The target is a hydrolase from Pseudomonadota.

Target sequence: MIIFLDYDGVLHPDAVYLEKGRPVLRAEGELFMWAPVLVDLLVDYPNVQIVLSTSWARVLRFSRAKAWLPDQLAAKVIGSTWHSRMSLPTEMNPGGRVTWWDDATRYQQIRRYVVRAGLQNWLALDDQPTGWEDSDRPNLIQTDSRTGLSDLKVQTLLARELARRSG

Starting nanobody, numbered sequentially along the chain: ELQLVESGGGLVQAGGSLTVSCAASGRSISHYLLGWSRQAPGKERELVAVIGRSGYKDYADTVKGRFTISRDNAKNTLYLQMNSLKPEDTAMYYCAATRYALIPFLYWGQGTQVTVSG

Computed backbone of the complex, before any changes:
């Protein structure tokens, strides 16, 4: 089973901005403060794999984005919806061409990976429901952007779906 | 595709006020982080202000307290209210949009000229 994992609005509040090329949380708390919640929820599911579905992979590249996770989660990461062949130009152009990934919704990024990999059993942890098709909406574990995985209702839903989908 | 068109630029006296606007078409701005940048002749482009999807705002130190960014998602329009204008605010002003805060601006307008005299 694959979990598509967003960072912002899931593992910490959706208030992360670049300052001097580095991600900085502009809210109370710390980056990744809810990552231990996911570690605990996945303790009984050693076969779950993670695909990064976050702009952190685009900005920092795959290896650096992965390295921000606790080791227990990083060990489960097998890929990202972004990959290096989607590179943007190195300089800004007003009105310049936009790469597909940069302007796709989170759902479009995830759906492309699902189709290309032939995935049948997957979940997404994400705070943005924009563009989700009704047929795929049961795969979305939607968080609130401010509370992410700290929300007990979200934790209960994820625990239930993990149990239902584990074989 | 998202298209952005600035308007409202012009000549203004030092100490005066001006509002520039950015009309968006093709897509709703409600899902975008928006911003204003400016470029004076012979200088690098400078980010002036940014406004997030939830209304979070940030400003360059050079304009803080004088400029106000705002958005009206229903009118698909971004604004920059500029007060206490100085000759060094003279520049071409560009609106811009990106879908994700960590990704550089992807869409740019063609700009509107602001000239501050005196």
């Amino acid at each position: 089973m694959i979990i598509f994992l967003d960072y912002d609005g899931v593992l910490h509040p959706d208030a992360v901005y670049l300052e001097k090329g580095r991600p900085v949380l502009r809210a109370e708390g710390e980056l990744f403060m809810w990552a231990p919640v996911l570690v605990d929820l996945l303790v009984d599911y050693p076969n779950v794999q993670i695909v990064l579905s976050t702009s952190w992979a685009r900005v920092l590249r795959f290896s650096r984005a992965k390295a921000w996770l606790p080791d227990q989660l990083a060990a489960k990461v097998i890929g990202s919806t972004w990959h290096s062949r989607m590179s943007l130009p190195t300089e800004m152009n007003p009105g310049g061409r936009v790469t597909w990934w940069d302007d796709a919704t989170r759902y479009q990024q995830i759906r492309r990976y699902v189709v290309r990999a032939g995935l049948q059993n997957w979940l997404a942890l994400d705070d943005q429901p924009t563009g989700w098709e009704d047929s795929d909406r049961p795969n979305l574990i939607q968080t609130d952007s401010r509370t992410g995985l700290s929300d007990l209702k979200v934790q209960t839903l994820l625990a239930r779906e993990l149990a239902r989908r584990s074989g | 595709e998202l298209q952005l068109v600035e308007s409202g630029g012009g000549l203004v006296q030092a100490g005066g006020s001006l509002t520039v606007s950015c009309a968006a078409s093709g897509r709703s701005i409600s899902h975008y982080l928006l911003g204003w940048s400016r470029q004076a002749p012979g200088k690098e482009r400078e980010l002036v202000a940014v406004i997030g999807r939830s209304g979070y705002k940030d400003y360059a130190d050079t304009v803080k307290g004088r400029f106000t960014i705002s958005r009206d998602n229903a009118k698909n329009t971004l604004y920059l209210q500029m007060n206490s204008l100085k000759p060094e605010d003279t520049a071409m002003y560009y609106c811009a949009a990106t879908r994700y805060a960590l990704i550089p601006f992807l869409y740019w307008g063609q700009g509107t000229q602001v000239t501050v005299s005196g």

All structures and outcomes here are computed from models of the binding interface rather than measured.

## Design 1: Y56D

Q: The binder's Tyr56, in CDR2, lies against target Tyr17 and Arg26 and hydrogen-bonds to the latter. Would Y56D outcompete the starting design?

A: Plausibly not; they are predicted to be evenly matched, so the start remains the incumbent, the best design so far. Asp56 hydrogen-bonds to target Tyr17, which may offset losing the ring.

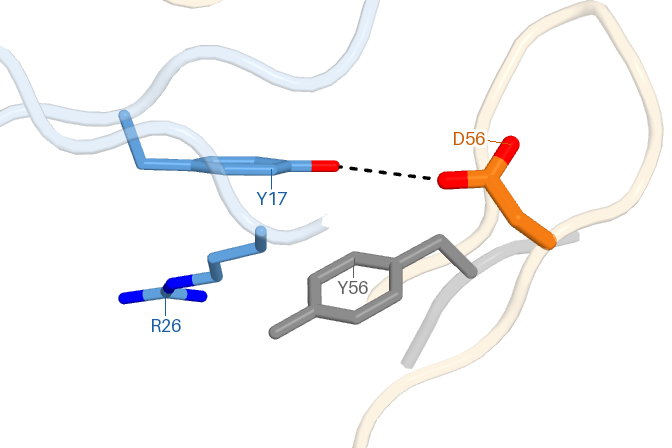
Y56D is shown with the old side chain gray, the new one orange, and target Tyr17 and Arg26 blue. These views use one predicted model apiece and draw its polar contacts as dashes; the text counts only contacts that most of the models share.

## Design 2: R99H

Q: In CDR3, Arg99 touches target Asp103 and Thr105, holding Asp103 by a salt bridge and a hydrogen bond to its backbone. Is R99H worth synthesizing for tighter binding?

A: No, it is predicted to bind far worse. His99 cannot be placed reliably, but a shorter, mostly neutral side chain is probably a poor partner for that aspartate.

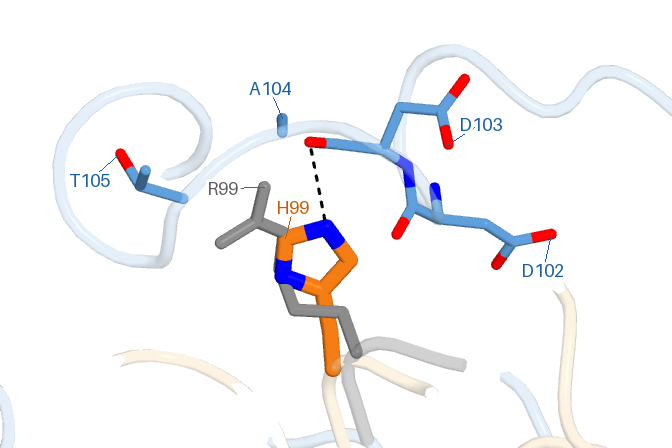
R99H is shown with target Asp103 and Thr105.

## Design 3: H31D

Q: His31, in CDR1, rests against target Thr130. Which binds more tightly, H31D or the incumbent?

A: H31D, by a large predicted margin, and it becomes the incumbent. Asp31 keeps the contact and adds a hydrogen bond to Thr130. Binder Arg53 also gains a salt bridge to target Asp127, while binder Tyr32 loses its hydrogen bond to target Asp103. The new polar pairings plausibly outweigh the losses.

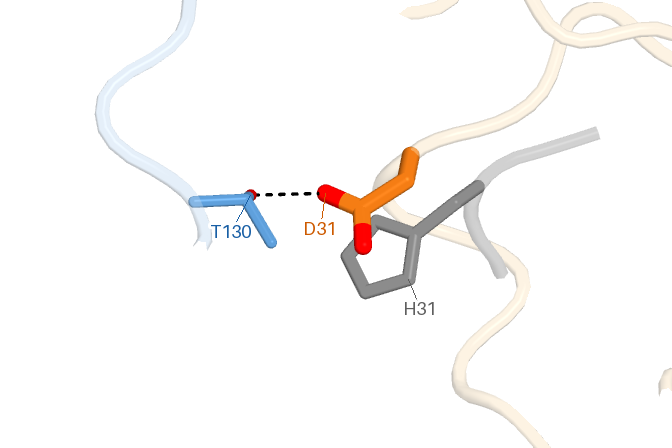
H31D is shown beside target Thr130.

## Design 4: I103G

Q: Ile103, in CDR3, contacts target Ser55, Arg58, Trp101 and Asp102. What does I103G do to the strength of the complex?

A: Nothing notable in the prediction, and the incumbent stays. Gly103 only grazes target Val59. New contacts may compensate: binder Pro104 meets target Asp102, and the backbone of binder Gly52 bonds to target Tyr17.

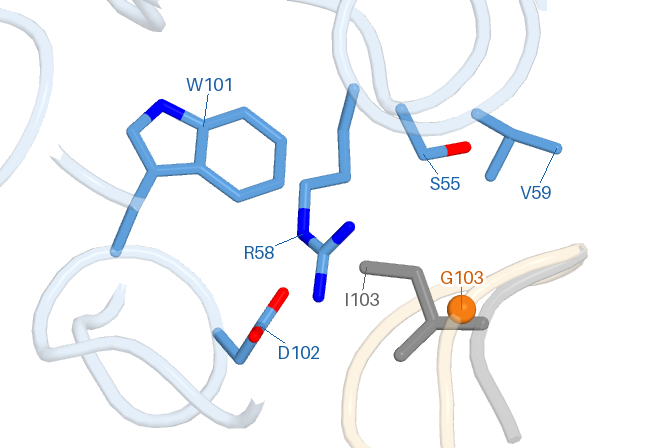
I103G is shown with target Ser55, Arg58, Val59, Trp101 and Asp102.

## Design 5: R53T

Q: Arg53, in CDR2, forms salt bridges with target Asp14 and Asp127 and leans on Gln128. Is R53T a favourable mutation?

A: No, it is predicted to be unfavourable. Thr53 scarcely reaches target Asp14. This acidic patch seems to prefer a long, positively charged side chain.

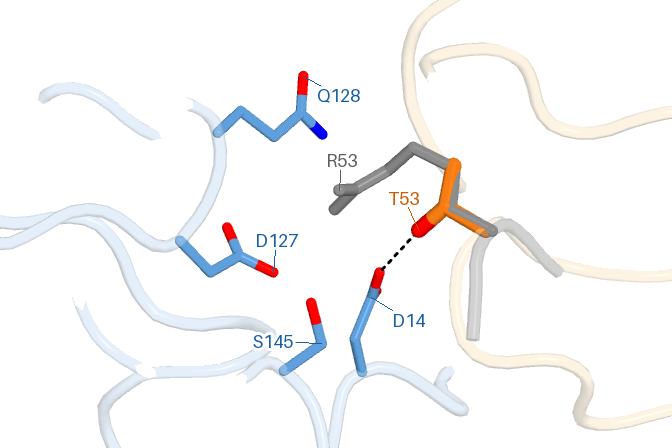
R53T is shown with target Asp14, Asp127 and Gln128.

## Design 6: A101L

Q: The backbone of Ala101, in CDR3, hydrogen-bonds to target Ser55. Would A101L outcompete the incumbent?

A: No, it is expected to lose badly. Leu101 touches target Ala15, Val16 and Tyr17, but the backbone bond disappears, and binder Ile103 leaves target Trp101. The added bulk probably shifts the loop.

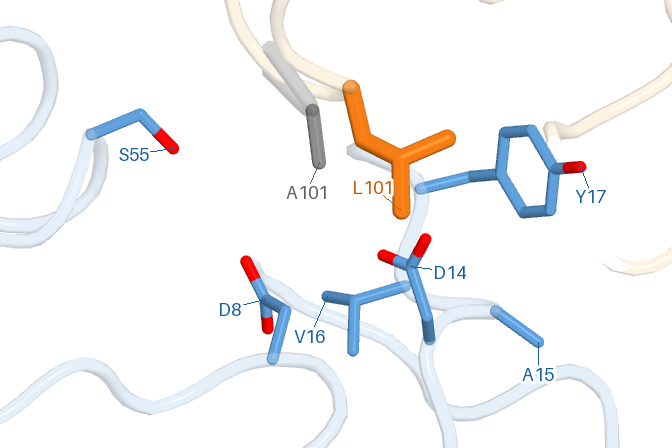
A101L is shown with target Ala15, Val16, Tyr17 and Ser55.

## Design 7: Y56L

Q: Binder Tyr56 now contacts target Pro13, Asp14, Ala15, Ala27 and Arg146, and its backbone bonds to Tyr17. Is Y56L worth making for tighter binding?

A: No, its predicted binding is worse. Leu56 retains only target Ala15, suggesting that hydrophobicity is not enough without a shape that covers the patch.

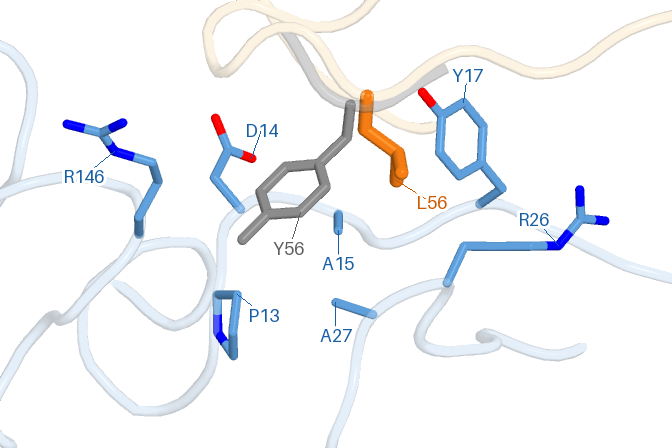
Y56L is shown with target Pro13, Ala15, Ala27 and Arg146.

## Design 8: G52A

Q: Gly52, in CDR2, just brushes target Tyr17. Between G52A and the incumbent, which binds more tightly?

A: G52A is predicted to, and it is carried forward. Its methyl group meets target Ala15, and the backbones of binder Arg53 and Ser54 gain hydrogen bonds to target Asp14, although the Arg53 salt bridge to Asp14 is lost. Alanine may both fill a small gap and steady the loop.

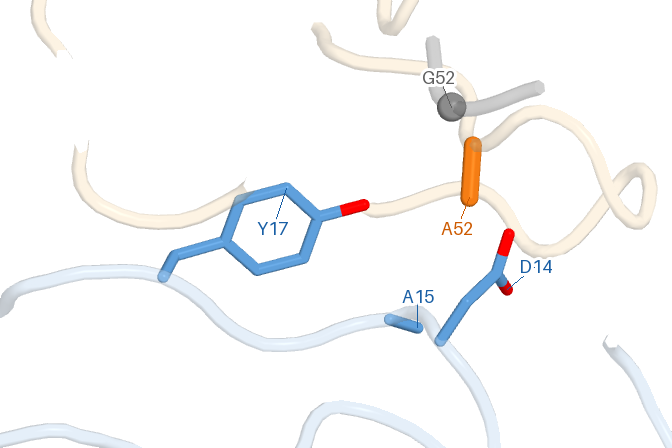
G52A is shown with target Asp14, Ala15 and Tyr17.

## Design 9: S54Y

Q: Ser54, in CDR2, touches target Ser145 and Arg146. Its hydroxyl bonds to target Asp14, and its backbone to Asp14 and Arg146. How does S54Y affect the strength of the complex?

A: It greatly weakens the modelled complex. Tyr54 contacts the same three residues, but one bond to the Asp14 backbone replaces serine's two bonds to that residue, and binder Arg53 loses its backbone bond there too. The ring is probably too large for this close network.

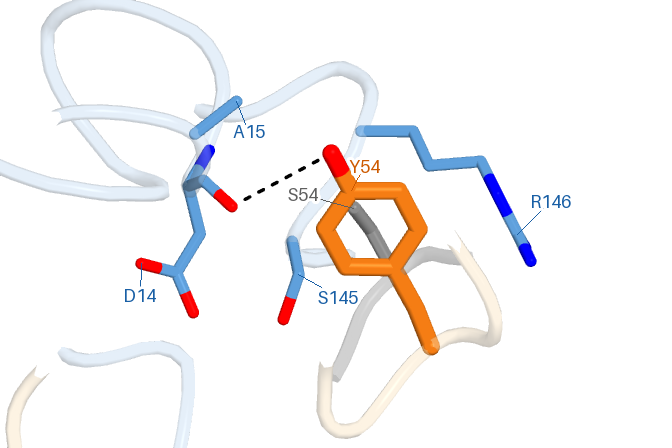
S54Y is shown with target Asp14, Ser145 and Arg146.

## Design 10: Y56D

Q: With H31D and G52A in place, binder Tyr56 lies against target Pro13, Ala15, Ala27 and Arg146. Could you say whether Y56D is favourable here?

A: It is predicted to be strongly unfavourable. Asp56 forms a salt bridge with target Arg146, but the ring's packing goes, as do the backbone bonds from binder Arg53 and Ser54 to target Asp14. This mutation was neutral in the starting design, perhaps because those bonds were not yet there to lose.

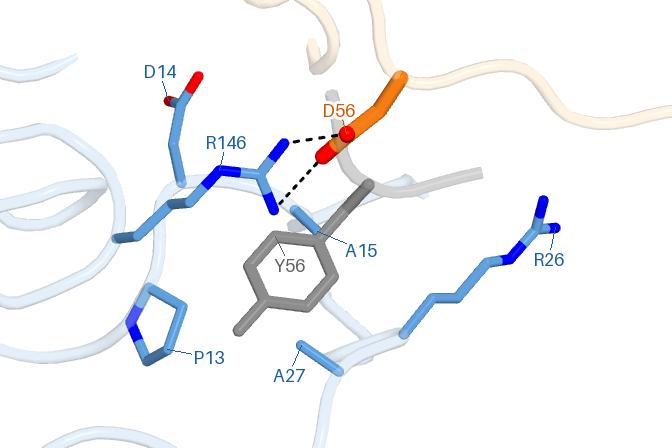
Y56D is shown with target Pro13, Ala15, Ala27 and Arg146.

## Design 11: D31F

Q: Asp31, in CDR1, touches and hydrogen-bonds to target Thr130. Would D31F beat the incumbent to the target?

A: No, it is predicted to fall far behind. Phe31 still touches Thr130 but cannot bond to its hydroxyl, and binder Arg53 loses its backbone bond to target Asp14. As with the original histidine, contact alone appears insufficient.

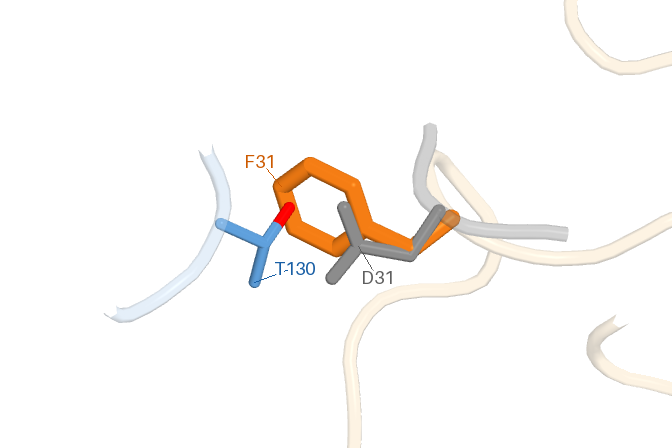
D31F is shown beside target Thr130.

## Design 12: Y56V

Q: Binder Tyr56 spans target Pro13, Ala15, Ala27 and Arg146. If tighter binding is the goal, does Y56V merit synthesis?

A: No, it is expected to bind worse. Like leucine, Val56 keeps only target Ala15, and it is probably too short to reach the rest.

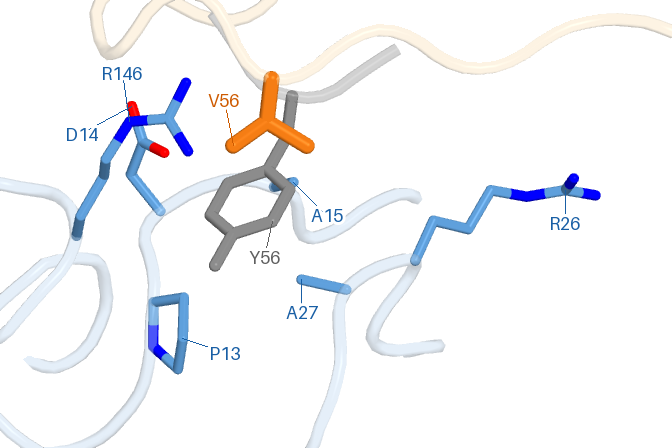
Y56V is shown with target Pro13, Ala15, Ala27 and Arg146.

## Design 13: Y56I and F105Y

Q: Binder Tyr56 covers that same patch, while Phe105, in CDR3, has no consistent target contact. Which binds more tightly, the incumbent or the design with Y56I and F105Y?

A: The double mutant, in the prediction, and it becomes the incumbent. Ile56 contacts target Ala15, Ala27 and Arg146, and binder Ala101 gains contact with target Asp8. Tyr105 still has no lasting partner. Isoleucine's shape may suit the patch better than leucine's or valine's, but neither mutation is tested alone, so neither can take the credit.

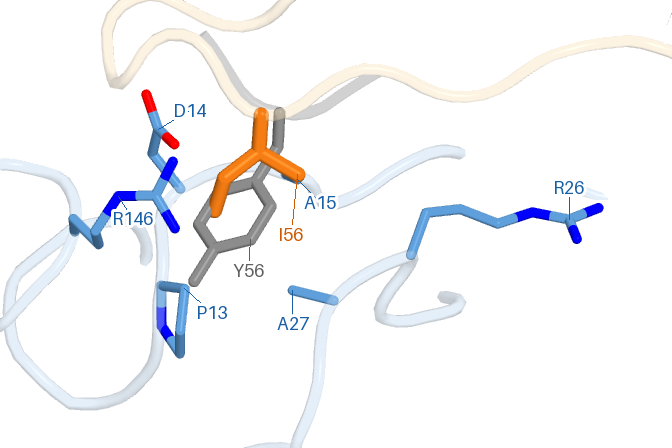
Y56I is shown with target Ala15, Ala27 and Arg146.

## Design 14: S54G

Q: Binder Ser54 bonds to target Asp14 through both hydroxyl and backbone, and touches Ser145 and Arg146. What does S54G do to the complex?

A: It is predicted to weaken it. Gly54 only skims target Ser145 and Arg146, both bonds vanish, and binder Ala52 loses its packing. Taken with the tyrosine result, this suggests the site needs a small hydrogen-bond donor.

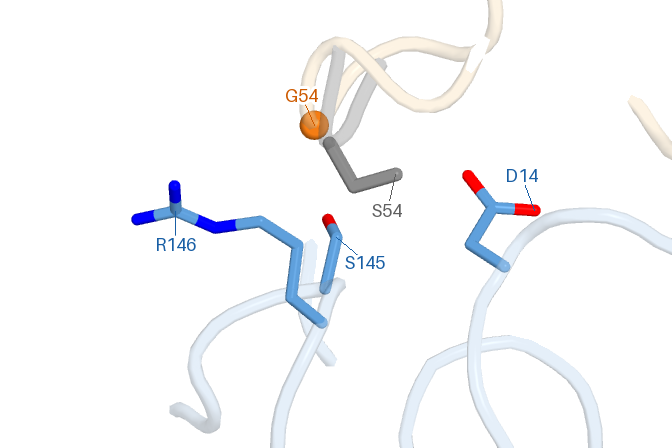
S54G is shown with target Asp14, Ser145 and Arg146.

## Design 15: A52G

Q: Binder Ala52 sits against target Asp14 and Ala15. Is the reversion A52G favourable for binding?

A: No, it is computed to be highly unfavourable. Gly52 makes only glancing contact with target Tyr17. Binder Arg53 regains its salt bridge to target Asp14, but its backbone bond and both Ser54 bonds to that residue go. This supports the idea that the methyl group organizes CDR2.

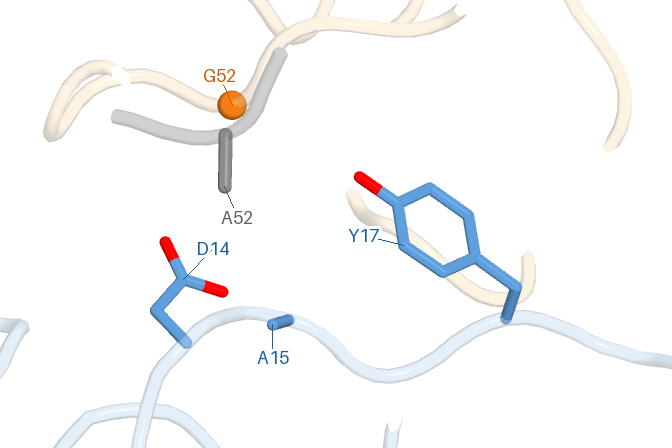
A52G is shown with target Asp14, Ala15 and Tyr17.

## Design 16: I56D

Q: Binder Ile56 nestles against target Ala15, Ala27 and Arg146. Would I56D outcompete the incumbent?

A: No, it is predicted to lose by a wide margin. Asp56 again pairs with target Arg146, while binder Val50 and Ala52 lose their packing. One salt bridge apparently cannot replace the loop's close nonpolar fit.

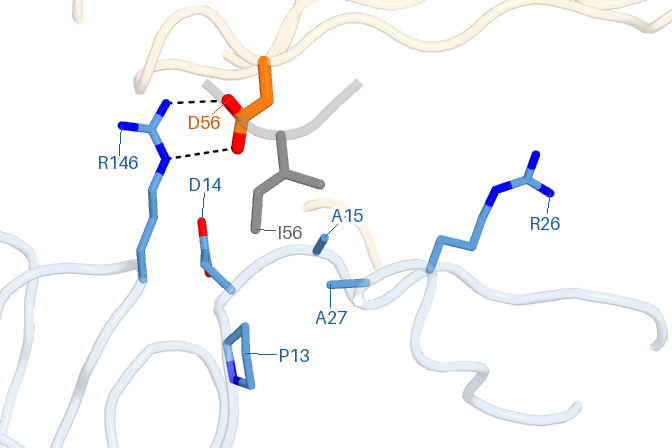
I56D is shown with target Ala15, Ala27 and Arg146.

## Design 17: L33H

Q: Leu33, in CDR1, makes only faint contact with target Asp14, Val16 and Tyr17. Is L33H worth synthesizing?

A: Probably not; predicted binding looks unchanged, and the incumbent stays. His33 touches target Asp14 and binder Ser54 gains a backbone bond to target Arg146, but binder Leu106 leaves target Asp103. These changes may cancel.

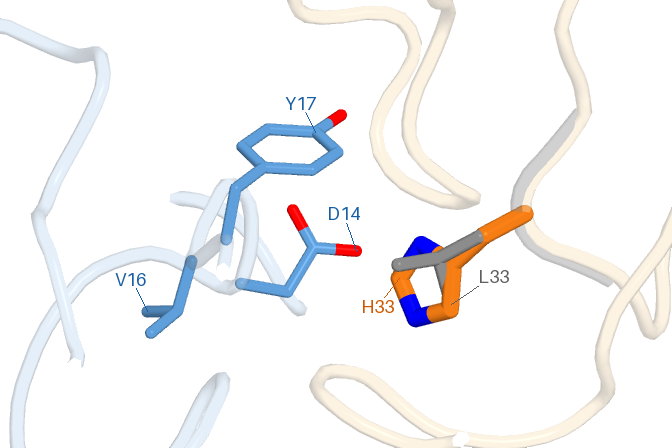
L33H is shown with target Asp14, Val16 and Tyr17.

## Design 18: I56N

Q: Binder Ile56 contacts target Ala15, Ala27 and Arg146. Which holds the target more tightly, I56N or the incumbent?

A: The incumbent, by a large computed margin. Asn56 touches target Ala15 and hydrogen-bonds to Tyr17 and the Arg26 backbone, but binder Ser54 loses its hydroxyl bond to target Asp14. Even an uncharged polar residue seems to draw the loop out of position.

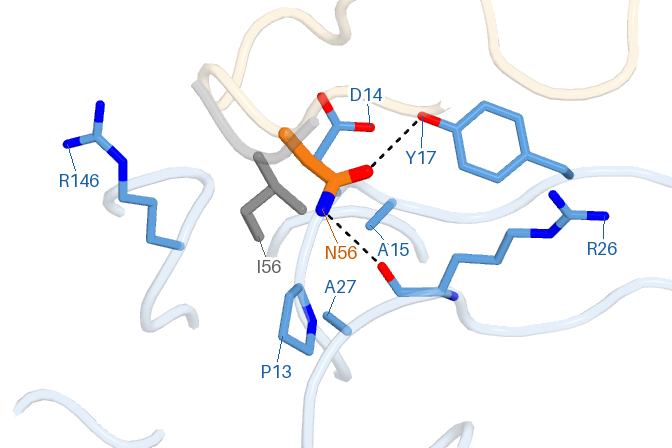
I56N is shown with target Ala15, Tyr17, Arg26, Ala27 and Arg146.

## The final design

The best design overall is Design 13, which carries H31D, G52A, Y56I and F105Y. It is predicted to bind far better than the start, and its interface is modelled with confidence.

Final sequence: ELQLVESGGGLVQAGGSLTVSCAASGRSISDYLLGWSRQAPGKERELVAVIARSGIKDYADTVKGRFTISRDNAKNTLYLQMNSLKPEDTAMYYCAATRYALIPYLYWGQGTQVTVSG

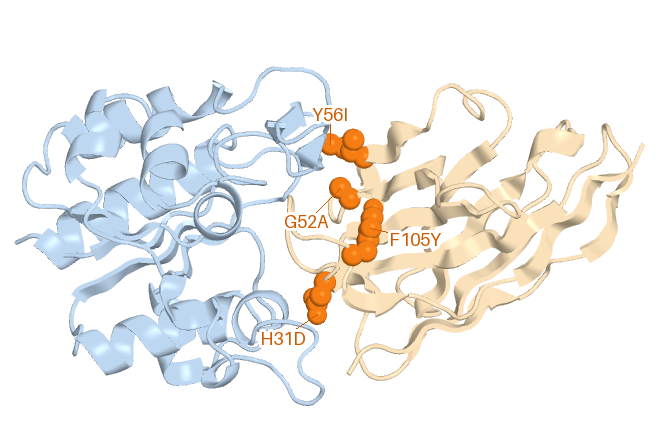
The final complex is shown with the target pale blue, the binder pale orange, and side chains that differ from the start as orange spheres.

## What this target wants

In CDR2, the predictions favour a close fit around target Asp14 and Ala15: alanine at binder position 52, a small hydroxyl side chain at 54, and arginine at 53 to reach target Asp127. Position 56 does best with a hydrophobic side chain that spans target Ala15, Ala27 and Arg146, as tyrosine and isoleucine do. In CDR1, aspartate is favoured at 31, where it can accept a hydrogen bond from target Thr130.

In CDR3, the predictions favour keeping Arg99 against target Asp103 and a small residue at 101. Binder Tyr100, Leu102, Leu106 and Tyr107 add further contacts, while Arg27 and Asp58 in the other loops form salt bridges, though none of these is varied. Positions 33 and 103 each tolerate the one mutation tried.

The predictions argue against bulk at 54 or 101, glycine at 52 or 54, aromatic rings at 31, and shorter replacements for Arg53 or Arg99. At 56 they disfavour leucine and valine and, once CDR2 is closely seated, aspartate and asparagine, whose new polar bonds appear to come at the expense of neighbouring contacts.